The binder covers a sheet of strands and the neighboring loops on the C-terminal domain-containing protein Tdi1, a T6SS immunity protein. This surface mixes charged and polar side chains with exposed aliphatic and aromatic ones.

Target sequence: MTRTIGIDFSFTHPVDVSDTVHTLIKGGMTPLCDGALLYLIDEDGLFNWQKTSPSTLAEVLTEMGNRRWADRTVGMSLLFPGAERDFGGDLLFHPGRTCLSYAITINAKRLPNSIFCDMGWYLQRLVPSLEPLGLSEVETQDSP

Starting binder sequence: NFFYYLLFSLSRANPRDLHRIKYEIKFYARYLLRKGKISPDELDKIFELLEDVVDSNDEESVEKLIKFLRKILER

Here is the predicted structure of the unmutated complex.
């Protein structure tokens, strides 16, 4: 049974999709997932993630930020480089763009001898990057 | 409704997409709680039924969750 692990971020004003992703990449994350970009533009509600070439990052981020999708969830997989393997998950921009989620779905870093996520590790790396964008609330999820 | 499309995708999901869709369903349910559209007990029931869907991966469990969602969202 896979646990639900992630962090919900709320902002005082809508965030820009491209600016947010670039800020996180500058902070040390990578959008590369086994040599590809994985992204979501949920135009039909079926939540179908797409795979494309890394060379299209700028075009993908521009389209994710297009106002025609403002009432839809868009997202991109972003990972932390690891010594043996990358880890992390999916960054989700919810409708209205004042709430984001980082769903920790890949090789979740856990506390020693625990089923629970080492949530402090993620917060220490995500909050400093997001705070300048108007971060006002942080809520963690670690549940069955 | 939005839940219906996500639940349909869940029943077809590979393991990787399962995590993504489960998180989104739970996020939306928490959003409904904050908007006062459901009670805490109703949230707990949604999570219980979703667990059955994930564990059983059968039409009966999916139908139970859909029926409950219709009942509480269409009142």

All structures here are computed, and every gain, loss or lack of change is an estimate rather than a measurement. Replacements are always in the helical binder, and each mutant is made from and compared with the best design so far.

## Mutant 1

Binder H19, in helix 2, rests against target T105, while binder V54, in helix 3, meets target M1. What do H19→Y and V54→M do together?

Result: The calculation strongly disfavors the pair and cannot place the mutant reliably. Both side chains grow, so crowding is possible, but neither can be singled out.

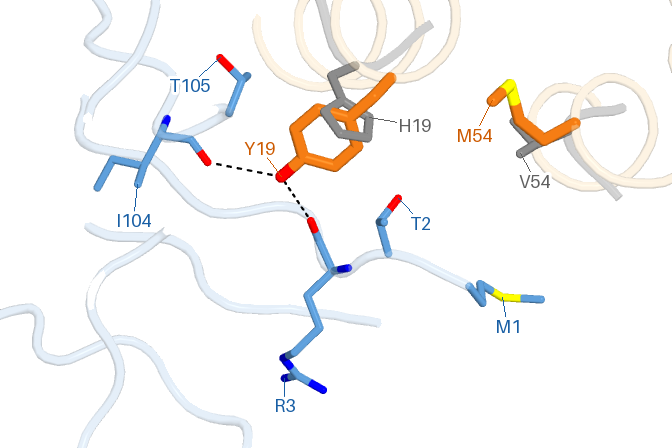
H19→Y and V54→M near target M1, T2 and T105, with old side chains gray, new ones orange and target residues blue. Each close-up shows one of several predicted models, with close polar atoms joined by dashes; some don't hold up in repeat predictions, and the text doesn't count them.

## Mutant 2

Binder D17, in helix 2, has no lasting contact with the target. How does D17→Q fare?

Result: It is expected to help and is carried forward. Q17 hydrogen-bonds to the backbone of target F47, and binder R16 gains contacts with target S77, D90 and I106. Glutamine is longer than aspartate and can donate hydrogen bonds, which probably lets it engage the loop.

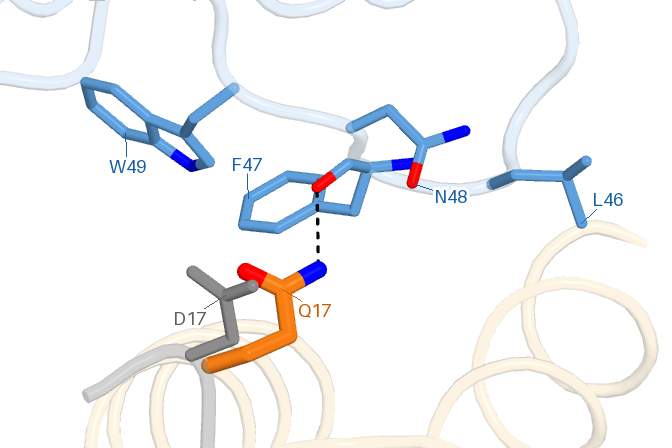
D17→Q beside target L46, F47, N48 and W49.

## Mutant 3

Binder K26, in helix 2, lies against target T4 and hydrogen-bonds to T4, S143 and the backbone of P144. What follows from K26→L?

Result: This is expected to hurt badly, and no dependable bound arrangement emerges. Leucine lacks the reach and the amino group that seem to suit this polar site.

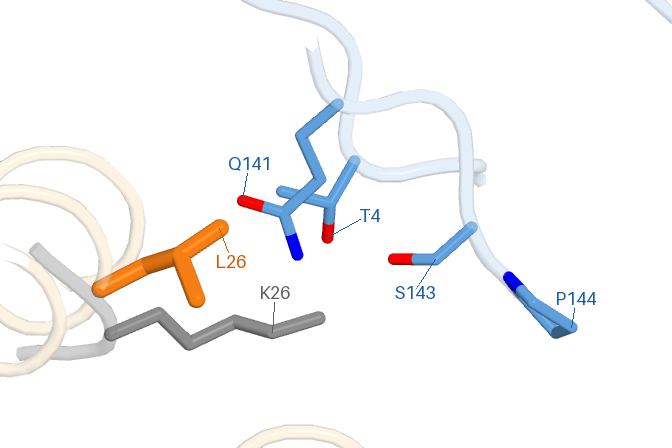
K26→L near target T4, S143 and P144.

## Mutant 4

Binder Y5, in helix 1, touches target G45 and L46. Binder Y23, in helix 2, covers target T4, I5, G6, S101 and A103 and hydrogen-bonds to D8. In helix 3, binder D55 meets target M1, and binder E51 grazes M1 and P144. What happens with Y5→F, Y23→P, E51→T and D55→N?

Result: The set is heavily disfavored, and its placement is uncertain. Proline could disrupt helix 2, although its effect is not isolated.

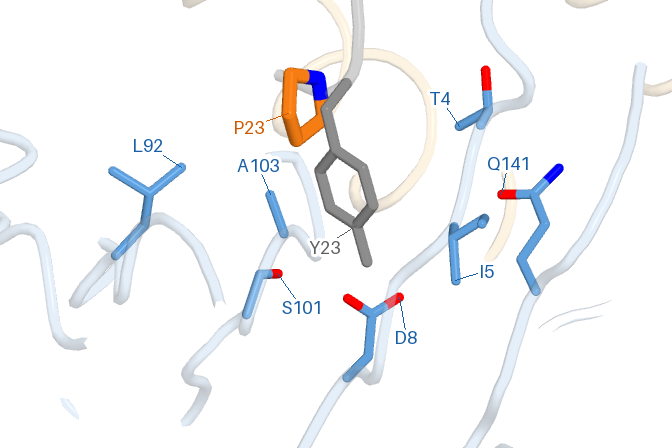
Y23→P near target T4, D8, S101 and A103.

## Mutant 5

Binder R20, in helix 2, lies against target F47 and W49 and forms a salt bridge with D90. What if R20→Y is combined with K26→M, at the lysine bonded to target T4, S143 and P144?

Result: The calculation disfavors this by a wide margin. The binder shifts, Y20 keeps the aromatic neighbors without the salt bridge, and M26 only brushes target T4. Losing either charged group could be responsible.

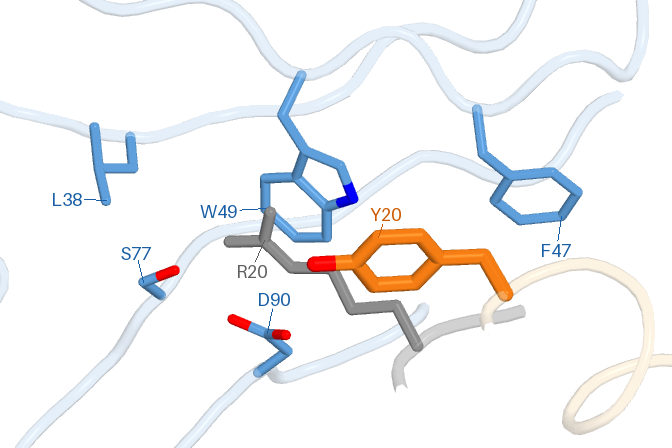
R20→Y among target F47, W49 and D90.

## Mutant 6

Binder Y23 spreads across the target's strands and bonds to target D8. What does Y23→N do?

Result: The prediction is essentially unchanged, and tyrosine stays. N23 makes no steady contact, and the binder moves, with helix 1 gaining contacts to target G45 and R72. That rearrangement may offset the lost ring.

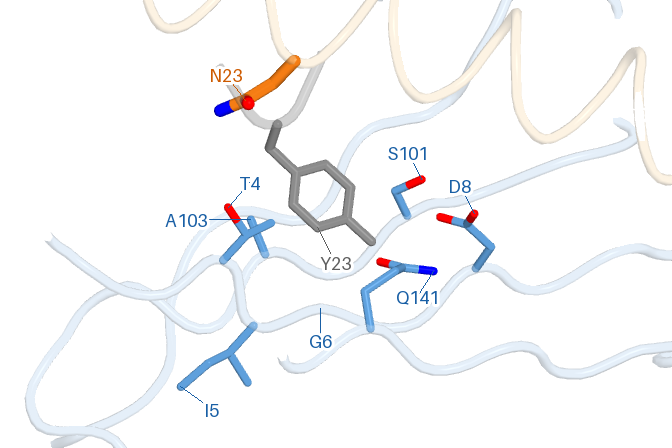
Y23→N near target G6, D8, S101 and A103.

## Mutant 7

Binder E24, in helix 2, sits against target F47 and hydrogen-bonds to T73. How does E24→D compare?

Result: It is expected to hurt severely, leaving the binder without a trustworthy position. The charge is preserved, so reach may matter, as may aspartate's weaker preference for helices.

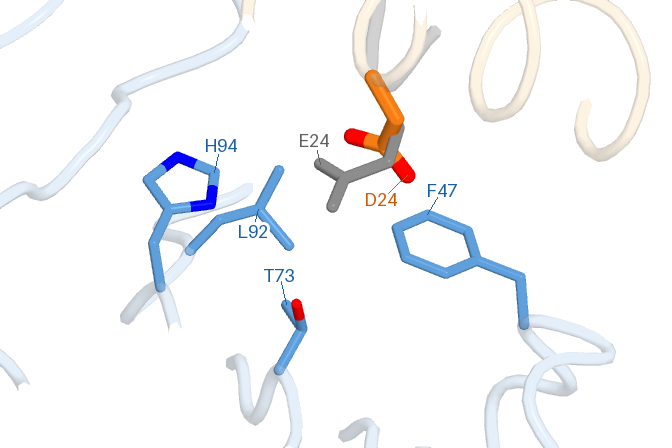
E24→D near target F47, T73 and H94, with the mutant laid onto the earlier design's pose.

## Mutant 8

Binder S9, in helix 1, hydrogen-bonds to the backbone of target L46, while binder Y28, in helix 2, has no stable target contact. What comes of S9→A with Y28→L?

Result: The calculation favors the pair, and both are kept. A9 nestles against target L46, L28 stays out of contact, and binder R16 loses its bond to target S77. Nonpolar contact or steadier helices could explain the gain, which cannot be assigned to either replacement.

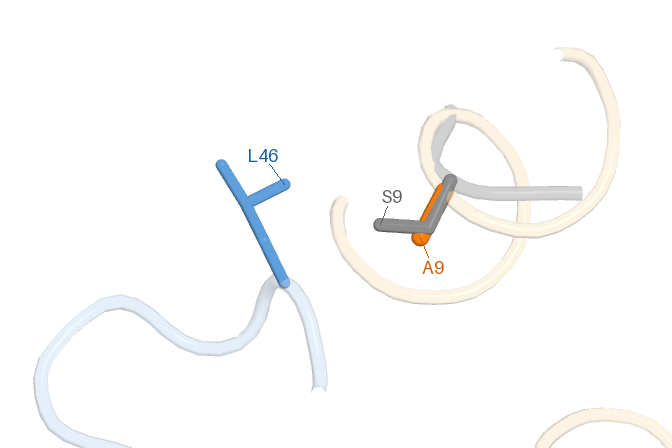
S9→A beside target L46.

## Mutant 9

Binder Y5 touches target G45, and binder Q17 bonds to the backbone of target F47. Binder V54 meets target M1, which binder D55 grazes. What is the effect of Y5→K, Q17→E, V54→L and D55→L?

Result: Together they are expected to hurt greatly. K5 meets target L46 and the leucines stay near M1, but E17 makes no lasting contact. Binder R34 also loses a salt bridge to target E137. Glutamate's inability to donate the backbone hydrogen bond is one plausible contributor.

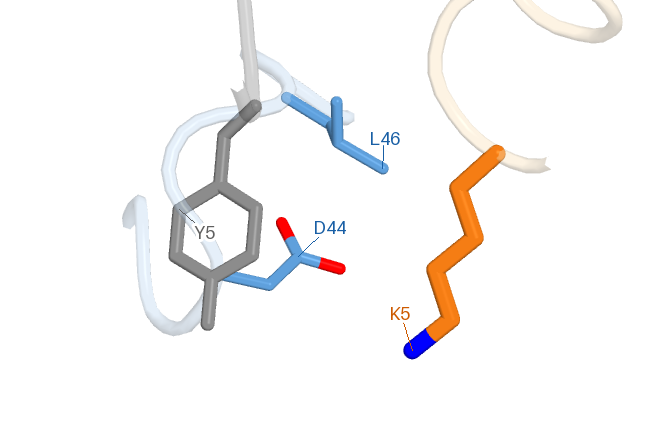
Y5→K near target D44 and L46, with the old binder laid onto the new pose.

## Mutant 10

Binder F8, in helix 1, leans on target L46. In helix 2, binder R20 and R30 form salt bridges with target D90 and D8, respectively, and binder K22 bonds to the backbone of target T2. How do F8→W, R20→L, K22→M and R30→E fare?

Result: They are sharply disfavored, and the complex cannot be modelled with confidence. Removing positive charges and putting an acid near target D8 probably works against this surface, though the individual effects are unknown.

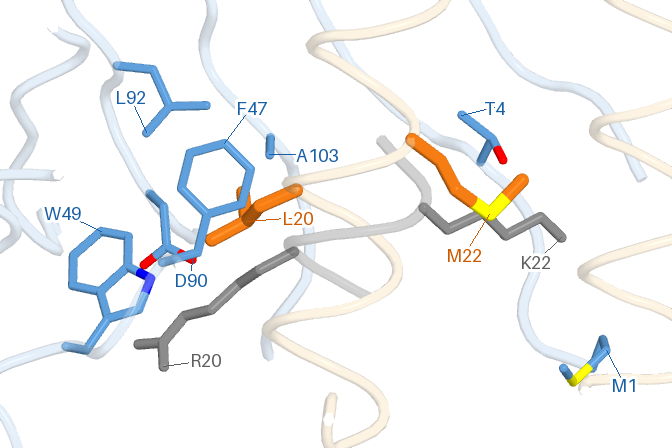
R20→L and K22→M near target M1, F47, W49 and D90.

## Mutant 11

Binder F8 and A9 touch target L46, and binder E24 touches target F47. Binder R16, in helix 2, skims target L38, S77 and I106. What about F8→M, A9→F, R16→Q and E24→Q?

Result: The calculation strongly disfavors the combination. F9 and Q24 keep their neighbors, M8 makes only glancing contact, and Q16 has no steady partner. Binder L6 and Q17 lose target F47, suggesting a poorer fit to that loop without identifying the cause.

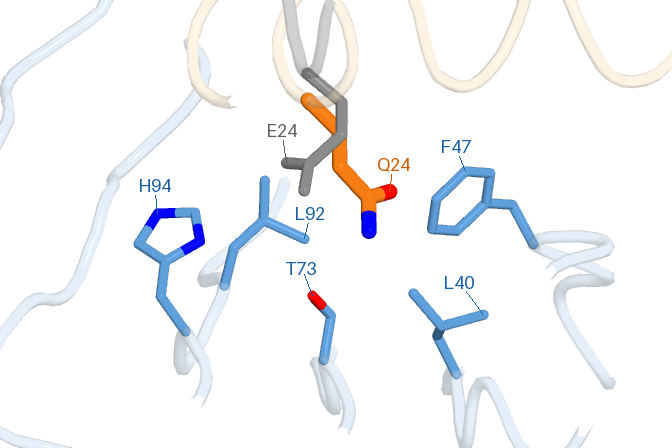
E24→Q near target F47, T73 and H94.

## Mutant 12

Binder F2, in helix 1, only grazes target D71 and R72. What does F2→Y change?

Result: It is expected to hurt considerably. Y2 bonds to target T73 and touches P95, and binder E24 gains a bond to target H94. However, binder Q17 loses its bond to target F47, and contacts with target T2 and I5 disappear. The local gain may come at the expense of the wider fit.

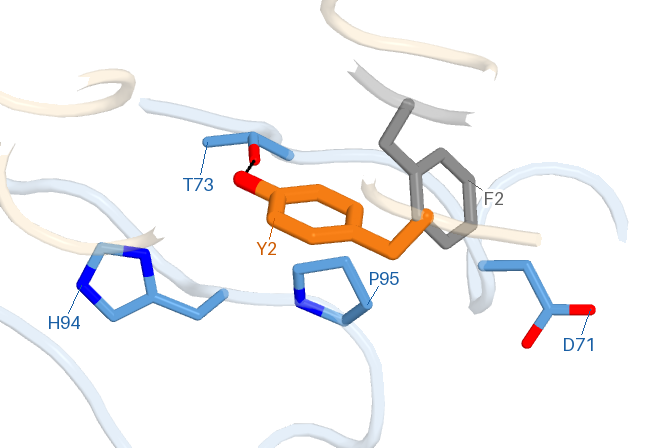
F2→Y near target D71, T73 and P95, with the old binder laid onto the new pose.

## Mutant 13

Binder Y23 still covers the strands, now bonding to the backbone of target I7 as well as to D8. How does Y23→L turn out?

Result: The mutant is heavily disfavored and has no reliable placement. Lost tyrosine contacts cannot be the whole explanation, since asparagine is tolerated. Perhaps leucine does not allow the same repositioning.

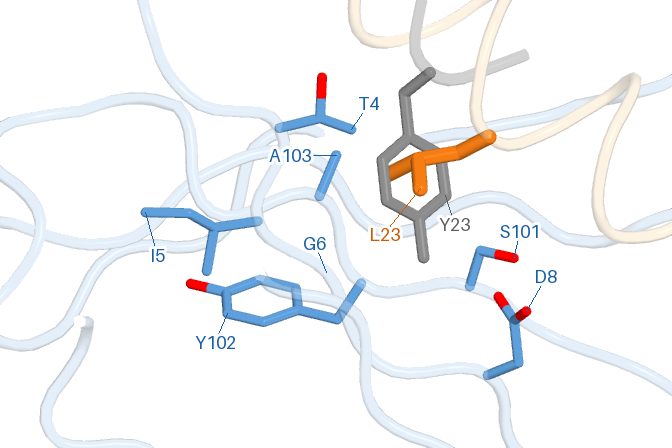
Y23→L near target G6, D8, S101 and A103.

## Mutant 14

What if F2→Y, beside target D71 and R72, accompanies Y23→L, at the ring covering the target's strands?

Result: The pair is expected to hurt badly, as each does alone. The binder's position is unresolved, with no sign that either replacement compensates for the other.

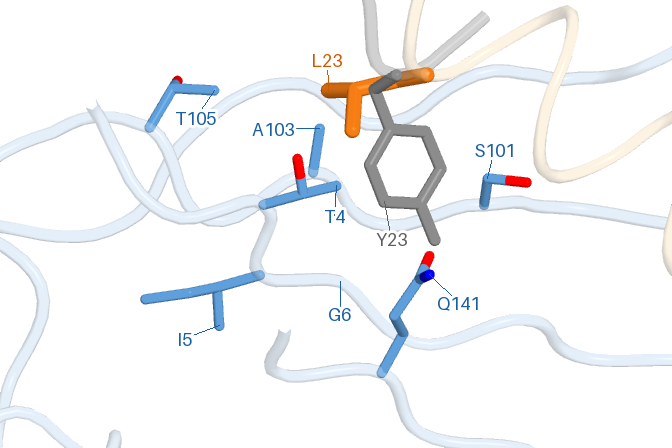
Y23→L near target T4, G6, S101 and A103.

## Mutant 15

Binder F2 skims target D71 and R72, and binder Y5 touches target G45. Binder L18, in helix 2, and V53, in helix 3, lack steady target contacts. What follows from F2→Y, Y5→E, L18→A and V53→A?

Result: The calculation favors this set, and all of it is carried forward. Y2 hydrogen-bonds to target D42 and T73 and lies against R72 and P95. E5 forms a salt bridge with target R72, while the alanines remain out of contact. Binder Q17 gains a bond to target N48, and binder E24 one to target H94.

Because F2→Y is disfavored alone, its accompanying replacements matter. The new salt bridge may help seat the tyrosine, but the alanines could also contribute by changing the binder's internal fit.

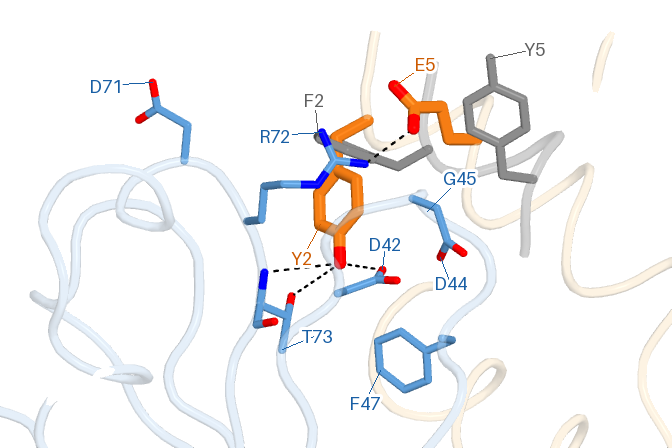
F2→Y and Y5→E near target D42, R72 and T73.

## Mutant 16

Binder F27, in helix 2, rests on target D8, H94 and C99. What is predicted for F27→I?

Result: It is expected to hurt substantially, and no convincing complex is found. Isoleucine remains hydrophobic, but its branched shape probably cannot cover this patch as a flat ring does.

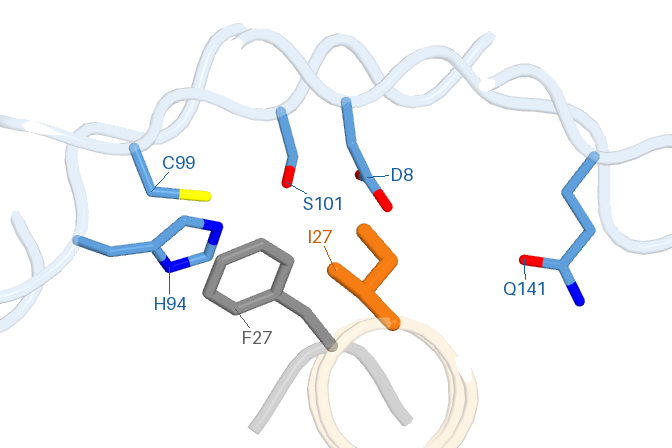
F27→I near target D8, H94 and C99.

## Mutant 17

Binder E24 now touches target F47 and hydrogen-bonds to T73 and H94. How does E24→T fare?

Result: The calculation disfavors it. T24 keeps the contact with target F47 but loses the hydrogen bonds, and binder R34 loses its bond to target S10. As with aspartate, a shorter side chain seems unable to reach the polar partners.

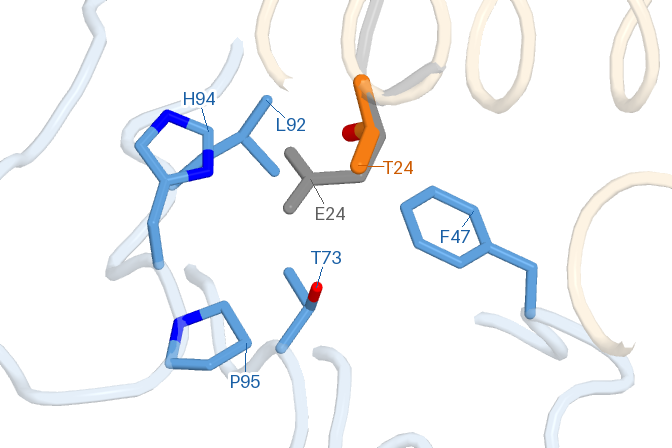
E24→T near target F47, T73 and H94.

## Mutant 18

Binder Y2 bonds to target D42 and T73, binder Q17 to target N48 and the L46 backbone, and binder Y23 to target D8. Binder R16 has no steady contact. What do Y2→Q, R16→H, Q17→V and Y23→M do?

Result: A large loss is predicted, so the set is disfavored. Q2 retains only a bond to target T73, V17 just brushes F47, and M23 touches only T4 and A103. H16 has no steady partner either. The interface thins in several places, and the losses probably add up.

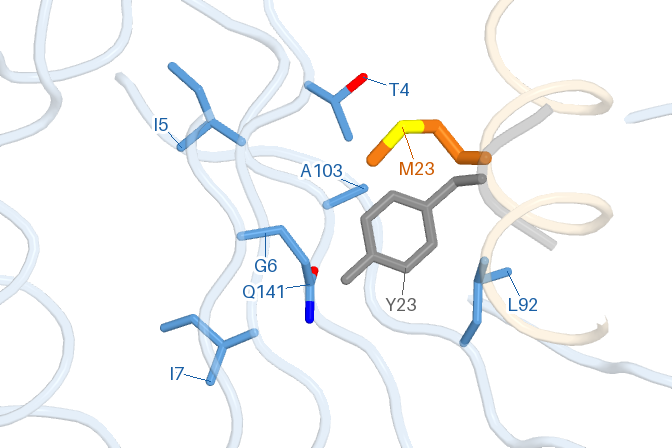
Y23→M near target T4, G6 and A103.

## What the predictions favor

The best design overall is mutant 15, which the calculation strongly favors over the start and models with a confident interface. It carries F2→Y, Y5→E, S9→A, D17→Q, L18→A, Y28→L and V53→A.

Final binder sequence: NYFYELLFALSRANPRQAHRIKYEIKFLARYLLRKGKISPDELDKIFELLEDAVDSNDEESVEKLIKFLRKILER

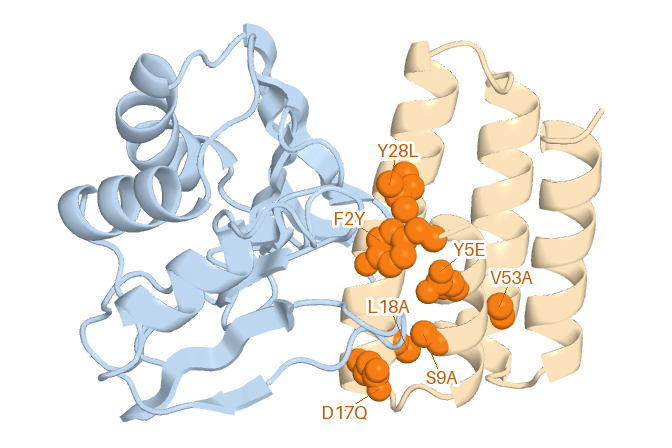
The final complex, with the target pale blue, the binder pale orange and side chains that differ from the start as orange spheres.

Binder helix 2 carries most of the interface. The predictions favor a long hydrogen-bond donor at position 17 for the target's L46–N48 loop, glutamate at 24 to reach target T73 and H94, lysine at 26 beside target T4, and an aromatic ring at 27 over target H94 and C99. Binder Y23 suits the strands, although asparagine is tolerated with a shifted pose. Binder R20 and R30 complement target D90 and D8, but they are only replaced in combinations, so their separate importance is uncertain.

Binder L6, R20, I21 and E24 surround target F47, and the small A9 meets target L46. Near target D42, R72 and T73, the favored design pairs binder Y2 with E5, in a set that also includes A18 and A53.

The predictions advise against shortening binder position 24, placing leucine at 23 or 26 or isoleucine at 27, and introducing Y2 by itself.